The target is a bacterial polyketide cyclase. The site is a largely hydrophobic helical surface with lysines at one end, together with neighbouring strand and loop residues.

Target sequence: MTSVRHIAAPTARVFSTVADITNFSKAVPHIVRVDFLSEQRVGVGTRFRETRLMNGREAATVLEVTEYIEGERIRLVSDSQGTVWDSVFTVVPREGGSELTLVMEARPHKLLAKLTTPLLKGFIAKALEKDMDAVKAWCEARHA

The starting design is a 66-residue minibinder with two helices joined by a loop: SEEELQAEIRGLRNYIEYIAFLLEYPEQEVAANPDDEDLEKDQARLAEMRKILAGMRAKLVELEAQ

A model of the two together, with the target as the first chain:
Amino acid sequence: MTSVRHIAAPTARVFSTVADITNFSKAVPHIVRVDFLSEQRVGVGTRFRETRLMNGREAATVLEVTEYIEGERIRLVSDSQGTVWDSVFTVVPREGGSELTLVMEARPHKLLAKLTTPLLKGFIAKALEKDMDAVKAWCEARHA
Amino acid sequence: SEEELQAEIRGLRNYIEYIAFLLEYPEQEVAANPDDEDLEKDQARLAEMRKILAGMRAKLVELEAQ
């Protein structure tokens, strides 16, 4: 799954929004809490629990940063109920602002997850499109 | 063995609960947005997932009857 947005904002602002875990939680309204599980809060090996409000109930996902290139790229990986969810944000300068790209892959490794993951990927992809819209709106709004 | 059977039952039951919970959100989104351009595709995804969920539930009943 690949999702792309043109964002009328400098690459530094776009990257800090998606790559700073606290900033991302502020930009995406369904994220209600972030708890760091590692001592570092930036870079490879950062681990955190992201809690989203889903259907009036909280759903938590543990993520790890596995790739980090300042101003350019961050990879986040989660293993949820027998599926590895692997997401990469990349930011490049473009005329009039920045281009933000999200690539998401889902790799099931348990039998039942192999049956459900293709369909879950469709639902997750739709939720991620909303996240991309929220990031764009956040970056294009005036913030200090 | 009995231990292996009970572990399979617990694992399947837990996974059924996980999937059923995850389906609540897209079911509410589809119901709330009947004019969404993706409606037919989303309904088809939900219908297919419901079939898988029903198959898992039927398997659970079969295992519990052993």
């Amino acid at each position: 799954m690949t999702s792309v947005r043109h964002i009328a904002a400098p690459t530094a602002r776009v990257f800090s929004t998606v790559a700073d875990i606290t900033n991302f939680s502020k930009a995406v309204p369904h994220i209600v809490r972030v708890d760091f599980l590692s001592e570092q809060r930036v870079g490879v090996g950062t681990r955190f629990r992201e809690t989203r409000l889903m259907n009036g109930r909280e759903a938590a996902t543990v993520l790890e940063v596995t790739e980090y290139i300042e101003g350019e790229r961050i990879r986040l990986v989660s293993d949820s109920q027998g599926t590895v969810w692997d997401s990469v944000f990349t930011v490049v300068p473009r005329e009039g602002g920045s281009e933000l790209t999200l690539v998401m892959e889902a790799r099931p490794h348990k039998l039942l997850a192999k049956l459900t993951t293709p369909l879950l990927k469709g639902f997750i992809a739709k939720a991620l499109e909303k996240d991309m819209d929220a990031v764009k709106a956040w970056c294009e709004a005036r913030h200090a | 063995s009995e231990e292996e059977l009970q572990a399979e039952i617990r694992g399947l039951r837990n996974y059924i609960e996980y999937i059923a919970f995850l389906l609540e959100y897209p079911e509410q989104e589809v119901a709330a947005n009947p004019d969404d351009e993706d409606l037919e595709k989303d309904q088809a995804r939900l219908a297919e997932m419901r079939k898988i969920l029903a198959g898992m539930r039927a398997k659970l009943v079969e295992l519990e009857a052993q």

On the target, the helical part of the site runs from Leu112 to Lys130, while Met54, Arg57 and Ala59 lie on strands and Asn55 and Gln81 in loops. All structures and effects described here are computed predictions, and none has been checked in the lab. Every substitution is in the binder, and each variant is compared with the parent, meaning the best design up to that point.

## Variant 1: positions 25 and 28

The pair p.Tyr25Phe/p.Gln28His is predicted to be helpful. On the binder's first helix, Tyr25 only grazes target Met54, Asn55 and Lys130, whereas phenylalanine settles against Met54. Histidine keeps the glutamine's hydrogen bond to target Asn55 and also rests against that residue. Closer packing may explain the gain, though this comparison cannot divide the credit. Both substitutions carry forward.

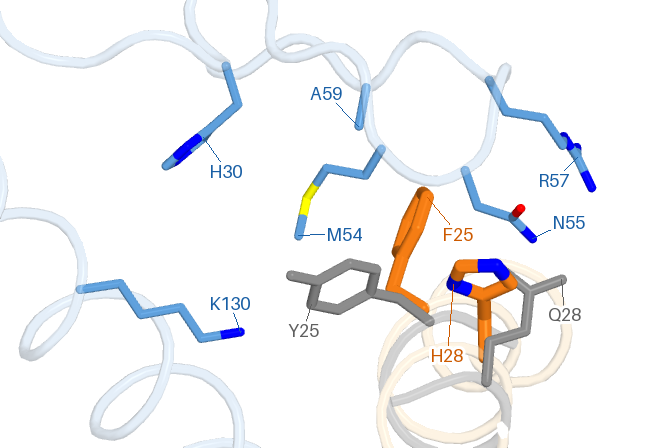
The p.Tyr25Phe/p.Gln28His substitutions, with old side chains in gray, new ones in orange, and target residues including Met54, Asn55 and Lys130 in blue. In every panel, a dashed line is a polar contact in that particular model; the text goes by what most predictions agree on, which may be fewer bonds.

## Variant 2: position 24

Introducing p.Glu24Gly is expected to hurt. This first-helix glutamate forms a salt bridge with target Arg57, which glycine has no side chain to maintain. Binder Ile19 also loses contact with target Leu120. The missing charge pair is a likely cause, and glycine's poor helix propensity may add to it. The parent keeps Glu24.

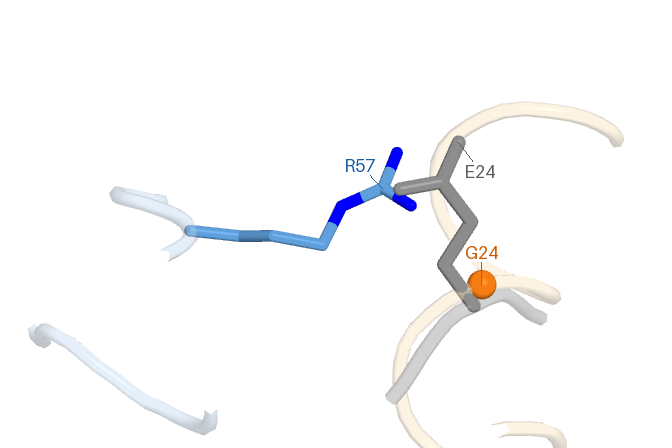
The p.Glu24Gly substitution beside target Arg57.

## Variant 3: position 18

The substitution p.Tyr18Asn is predicted to be harmless, with no real gain. The first-helix tyrosine lies against target Gln81, and asparagine keeps that contact while adding a hydrogen bond. However, binder Ile19 comes away from target Thr116 and Leu120, and binder Leu22 from Leu120 as well. These changes may roughly cancel, and the parent stays.

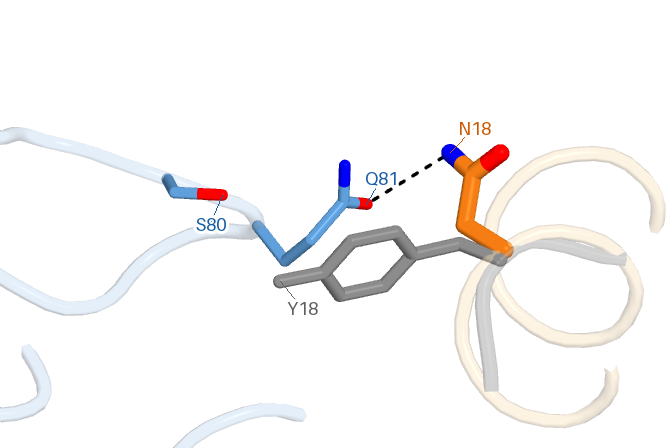
The p.Tyr18Asn substitution with target Ser80 and Gln81.

## Variant 4: position 15

Here p.Tyr15Ala is expected to hurt badly. From the first helix, the tyrosine touches target Gln81, Leu112 and Thr116 and hydrogen bonds to Thr116. With alanine, the binder cannot be placed reliably on the target, so there are no new contacts to interpret. The large ring probably helps anchor this end of the interface, and it is retained.

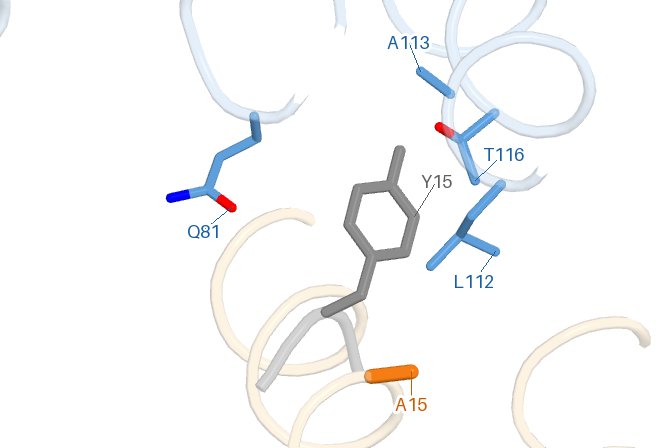
The p.Tyr15Ala substitution among target Gln81, Leu112, Ala113 and Thr116.

## Variant 5: position 25

Making p.Phe25Val should neither help nor hurt, according to the prediction. Valine still reaches target Met54, suggesting that a smaller hydrophobic group is enough. At target Asn55, binder Glu24 gains a hydrogen bond while binder His28 loses its packing. Phe25 remains in the parent.

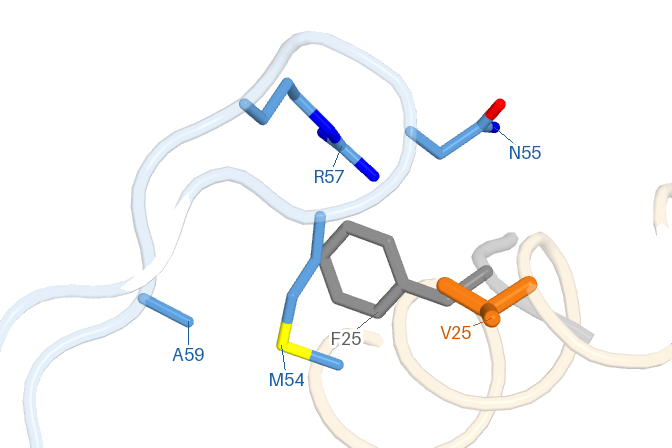
The p.Phe25Val substitution with target Met54, Asn55, Arg57 and Ala59.

## Variant 6: positions 38 and 42

Together, p.Asp38Glu/p.Asp42Gly are predicted to be very harmful. Asp38 in the binder's loop and Asp42 on its second helix both form salt bridges with target Lys126. Glutamate now only brushes that lysine, and glycine hardly meets target Phe123. Binder Asp36 loses its own bridge to the lysine, and binder His28 its hydrogen bond to target Asn55. Disengaging the whole acidic cluster plausibly explains the damage, but neither substitution can be blamed alone. Both are dropped.

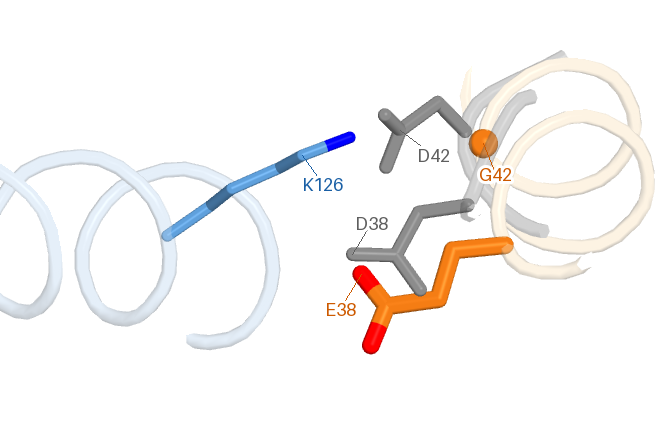
The p.Asp38Glu/p.Asp42Gly substitutions around target Lys126.

## Variant 7: position 45

On the second helix, p.Arg45Tyr is expected to hurt a great deal. Arginine lies along target Leu119, Gly122 and Phe123, a reminder that its long side chain offers packing as well as charge. Tyrosine keeps Leu119 and Phe123 but misses Gly122. Target Lys126 also loses its salt bridge with binder Asp36 and its packing with binder Asp42, so the rigid ring may disturb the neighbouring fit. Arg45 stays.

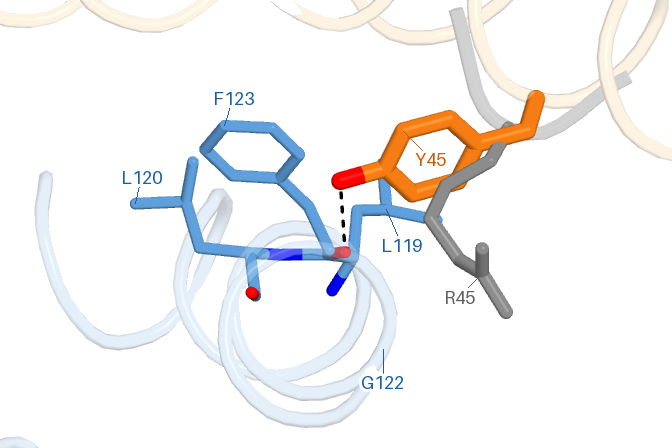
The p.Arg45Tyr substitution with target Leu119, Leu120, Gly122 and Phe123.

## Variant 8: position 15

The change p.Tyr15His is predicted to be strongly harmful. Histidine preserves the contacts with target Leu112 and Thr116, including the hydrogen bond, and adds Ala113, but it no longer reaches Gln81. Nearby, binder Leu12 picks up target Leu112, while binder Met56 shifts from there to target Thr116. Taken with the alanine result, this suggests that tyrosine's size and reach matter beyond the hydrogen bond. The parent is unchanged.

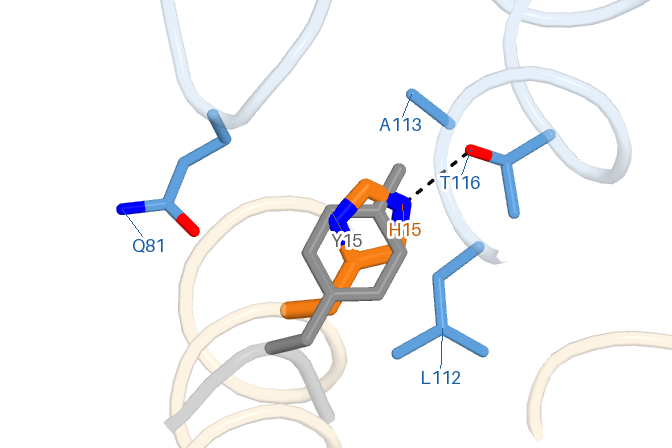
The p.Tyr15His substitution among target Gln81, Leu112, Ala113 and Thr116.

## Variant 9: position 29

Late in the first helix, p.Glu29Ile is expected to hurt severely. Glutamate pairs with the positive charge of target Lys130, whereas isoleucine is uncharged and scarcely reaches it. The hydrogen bond from binder His28 to target Asn55 disappears too. The salt bridge seems to secure this edge of the interface, and Glu29 is kept.

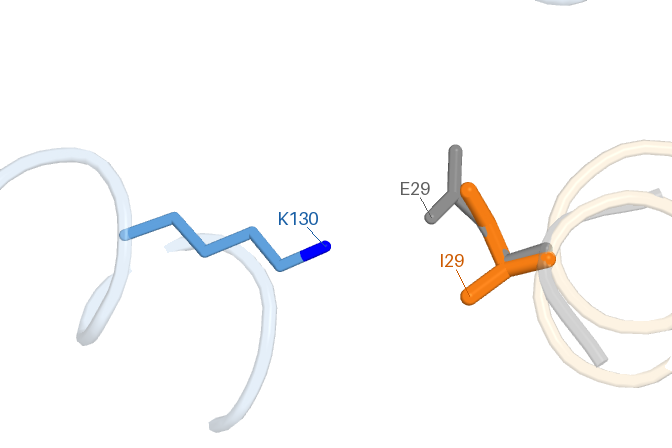
The p.Glu29Ile substitution beside target Lys130.

## Variant 10: positions 42 and 52

The combination p.Asp42Asn/p.Ile52Tyr, both on the second helix, is predicted to be highly harmful. Asparagine resembles aspartate in shape but lacks its charge, and the bridge to target Lys126 goes. The bulky tyrosine contacts target Leu119 where isoleucine met Leu115. Binder Tyr15 and Ile19 also stop packing against target Thr116, and binder His28 loses its hydrogen bond to target Asn55. Either substitution or both could be responsible, and neither is kept.

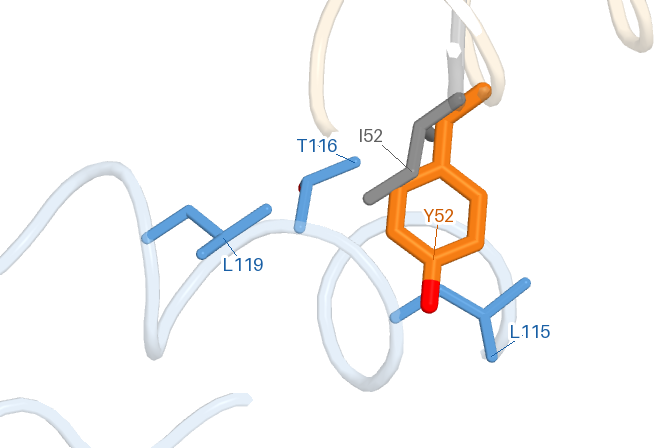
The p.Ile52Tyr substitution with target Leu115, Thr116 and Leu119.

## Variant 11: position 42

On its own, p.Asp42Leu is expected to hurt. Leucine gains a contact with target Phe123 but gives up the aspartate's packing and salt bridge with target Lys126. The hydrophobic contact apparently does not repay the lost charge pair, which fits both double variants that removed this aspartate. The parent retains Asp42.

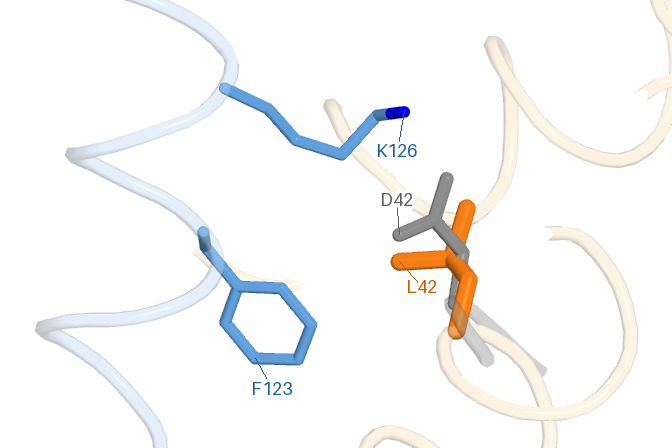
The p.Asp42Leu substitution with target Phe123 and Lys126.

## Variant 12: position 22

In the first helix, p.Leu22Gln is predicted to be helpful. Leucine and glutamine both rest against target Leu120, and the only added contact is between binder Phe25 and target Asn55. Glutamine may pack through its methylene groups while leaving its amide hydrated, but the contacts do not clearly explain the gain. This variant becomes the parent.

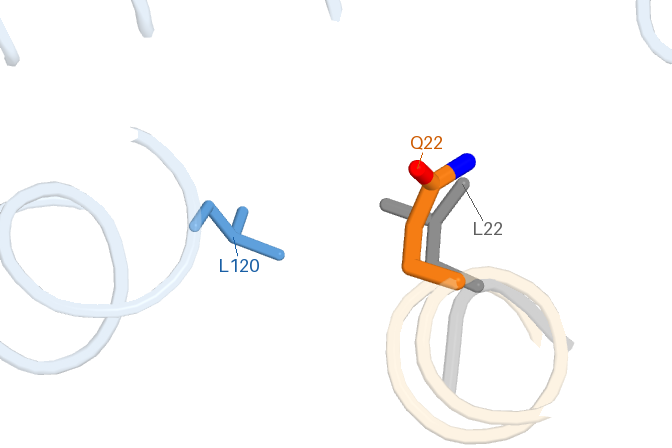
The p.Leu22Gln substitution beside target Leu120.

## Variant 13: position 46

The substitution p.Leu46Gly is predicted to be harmful. This second-helix leucine sits against target Phe123, which glycine hardly touches. Binder Met49 gains contact with that ring, but binder Asp38 loses its bridge to target Lys126. Lost hydrophobic bulk and a more flexible helix are both plausible causes. Leu46 stays.

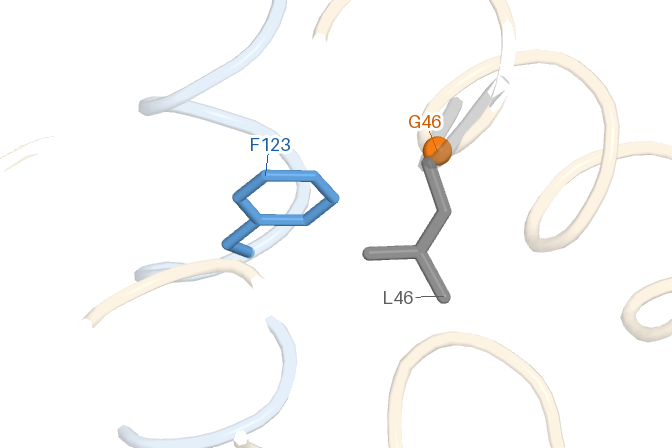
The p.Leu46Gly substitution beside target Phe123.

## Variant 14: position 26

Introducing p.Pro26Asn is expected to help. Both residues contact target Phe123 from the first helix, but asparagine has the backbone NH that proline lacks for helical hydrogen bonding. Binder Asp42 and Met49 now also meet that ring, and binder Phe21 reaches target Met54, although Met49 leaves target Thr116. A more regular helix may allow the closer fit, so the benefit could come mostly from removing proline. Asn26 joins the parent.

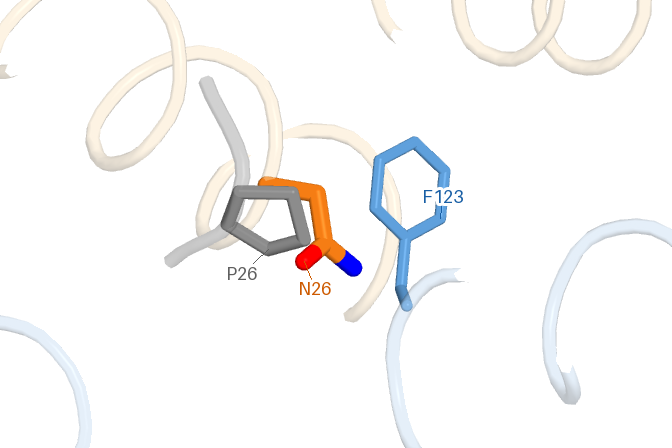
The p.Pro26Asn substitution beside target Phe123.

## Variant 15: position 38

In the loop, p.Asp38Gln is predicted to be harmless, leaving the design about level with the parent. The salt bridge to target Lys126 is lost, and glutamine finds no lasting partner on the target. Binder Asp36 and Asp42 presumably satisfy the lysine well enough. The substitution is not carried forward.

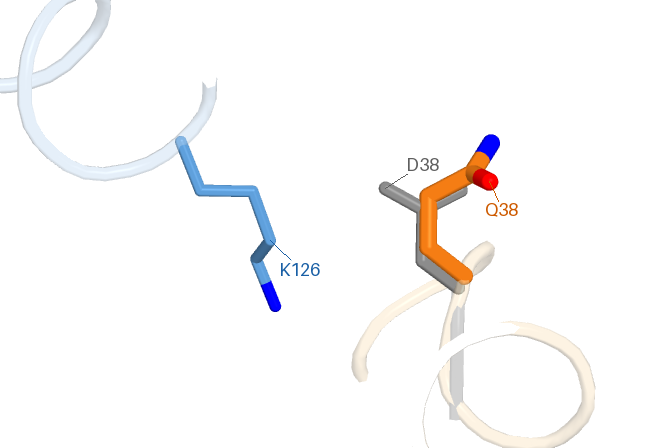
The p.Asp38Gln substitution with target Lys126.

## Variant 16: position 28

The reversion p.His28Gln is expected neither to help nor to hurt. Glutamine keeps the hydrogen bond to target Asn55 without histidine's additional packing. That packing therefore seems dispensable, hinting that binder Phe25 supplied the gain in the first variant, though the surrounding sequence has since changed. His28 remains.

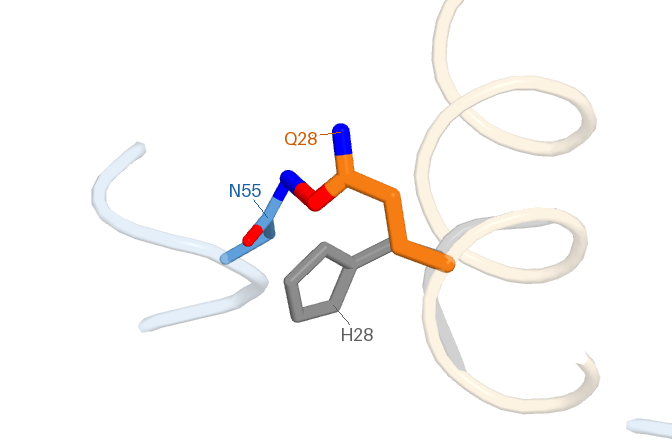
The p.His28Gln substitution beside target Asn55.

## The best design and what the target favors

The best design is variant 14, carrying p.Leu22Gln/p.Tyr25Phe/p.Pro26Asn/p.Gln28His. It is predicted to be far better than the starting design, and its interface is modelled with confidence.

Final sequence: SEEELQAEIRGLRNYIEYIAFQLEFNEHEVAANPDDEDLEKDQARLAEMRKILAGMRAKLVELEAQ

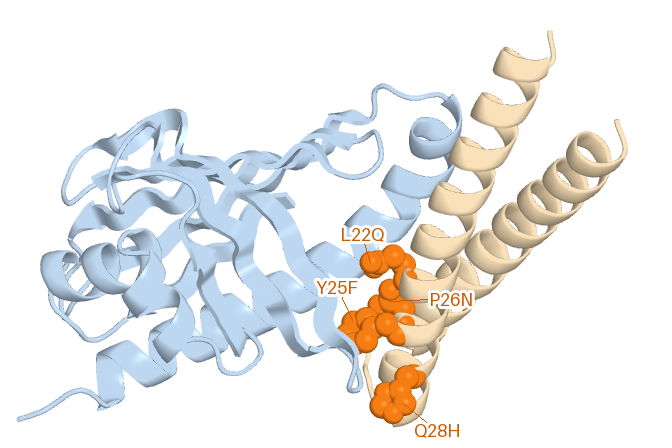
The final complex, with the target in pale blue, the binder in pale orange, and side chains that differ from the start as orange spheres.

The predictions favor a tyrosine at binder position 15, spanning target Gln81 and Leu112 and hydrogen bonding to Thr116. They also favor substantial side chains along the target's hydrophobic helical surface: binder Arg45 across target Leu119, Gly122 and Phe123, and binder Leu46 against the same phenylalanine. Binder Met49, Ile52 and Met56 extend that face, although none is varied alone.

Around this core, acidic residues are preferred opposite the target's positive charges, especially binder Glu29 for target Lys130 and binder Asp42 for target Lys126. Binder Asp38 is more forgiving. Glutamate also beats glycine at binder position 24, though its bridge to target Arg57 is not evident in the final model.

Elsewhere on the binder's first helix, the models favor glutamine over leucine at 22 and asparagine over proline at 26. They accept tyrosine or asparagine at 18, hydrophobic phenylalanine or valine at 25 against target Met54, and histidine or glutamine at 28 to hydrogen bond with target Asn55. They argue against shrinking binder Tyr15, removing the charge at 29 or 42, placing tyrosine at 45, or trading helical contact residues for glycine.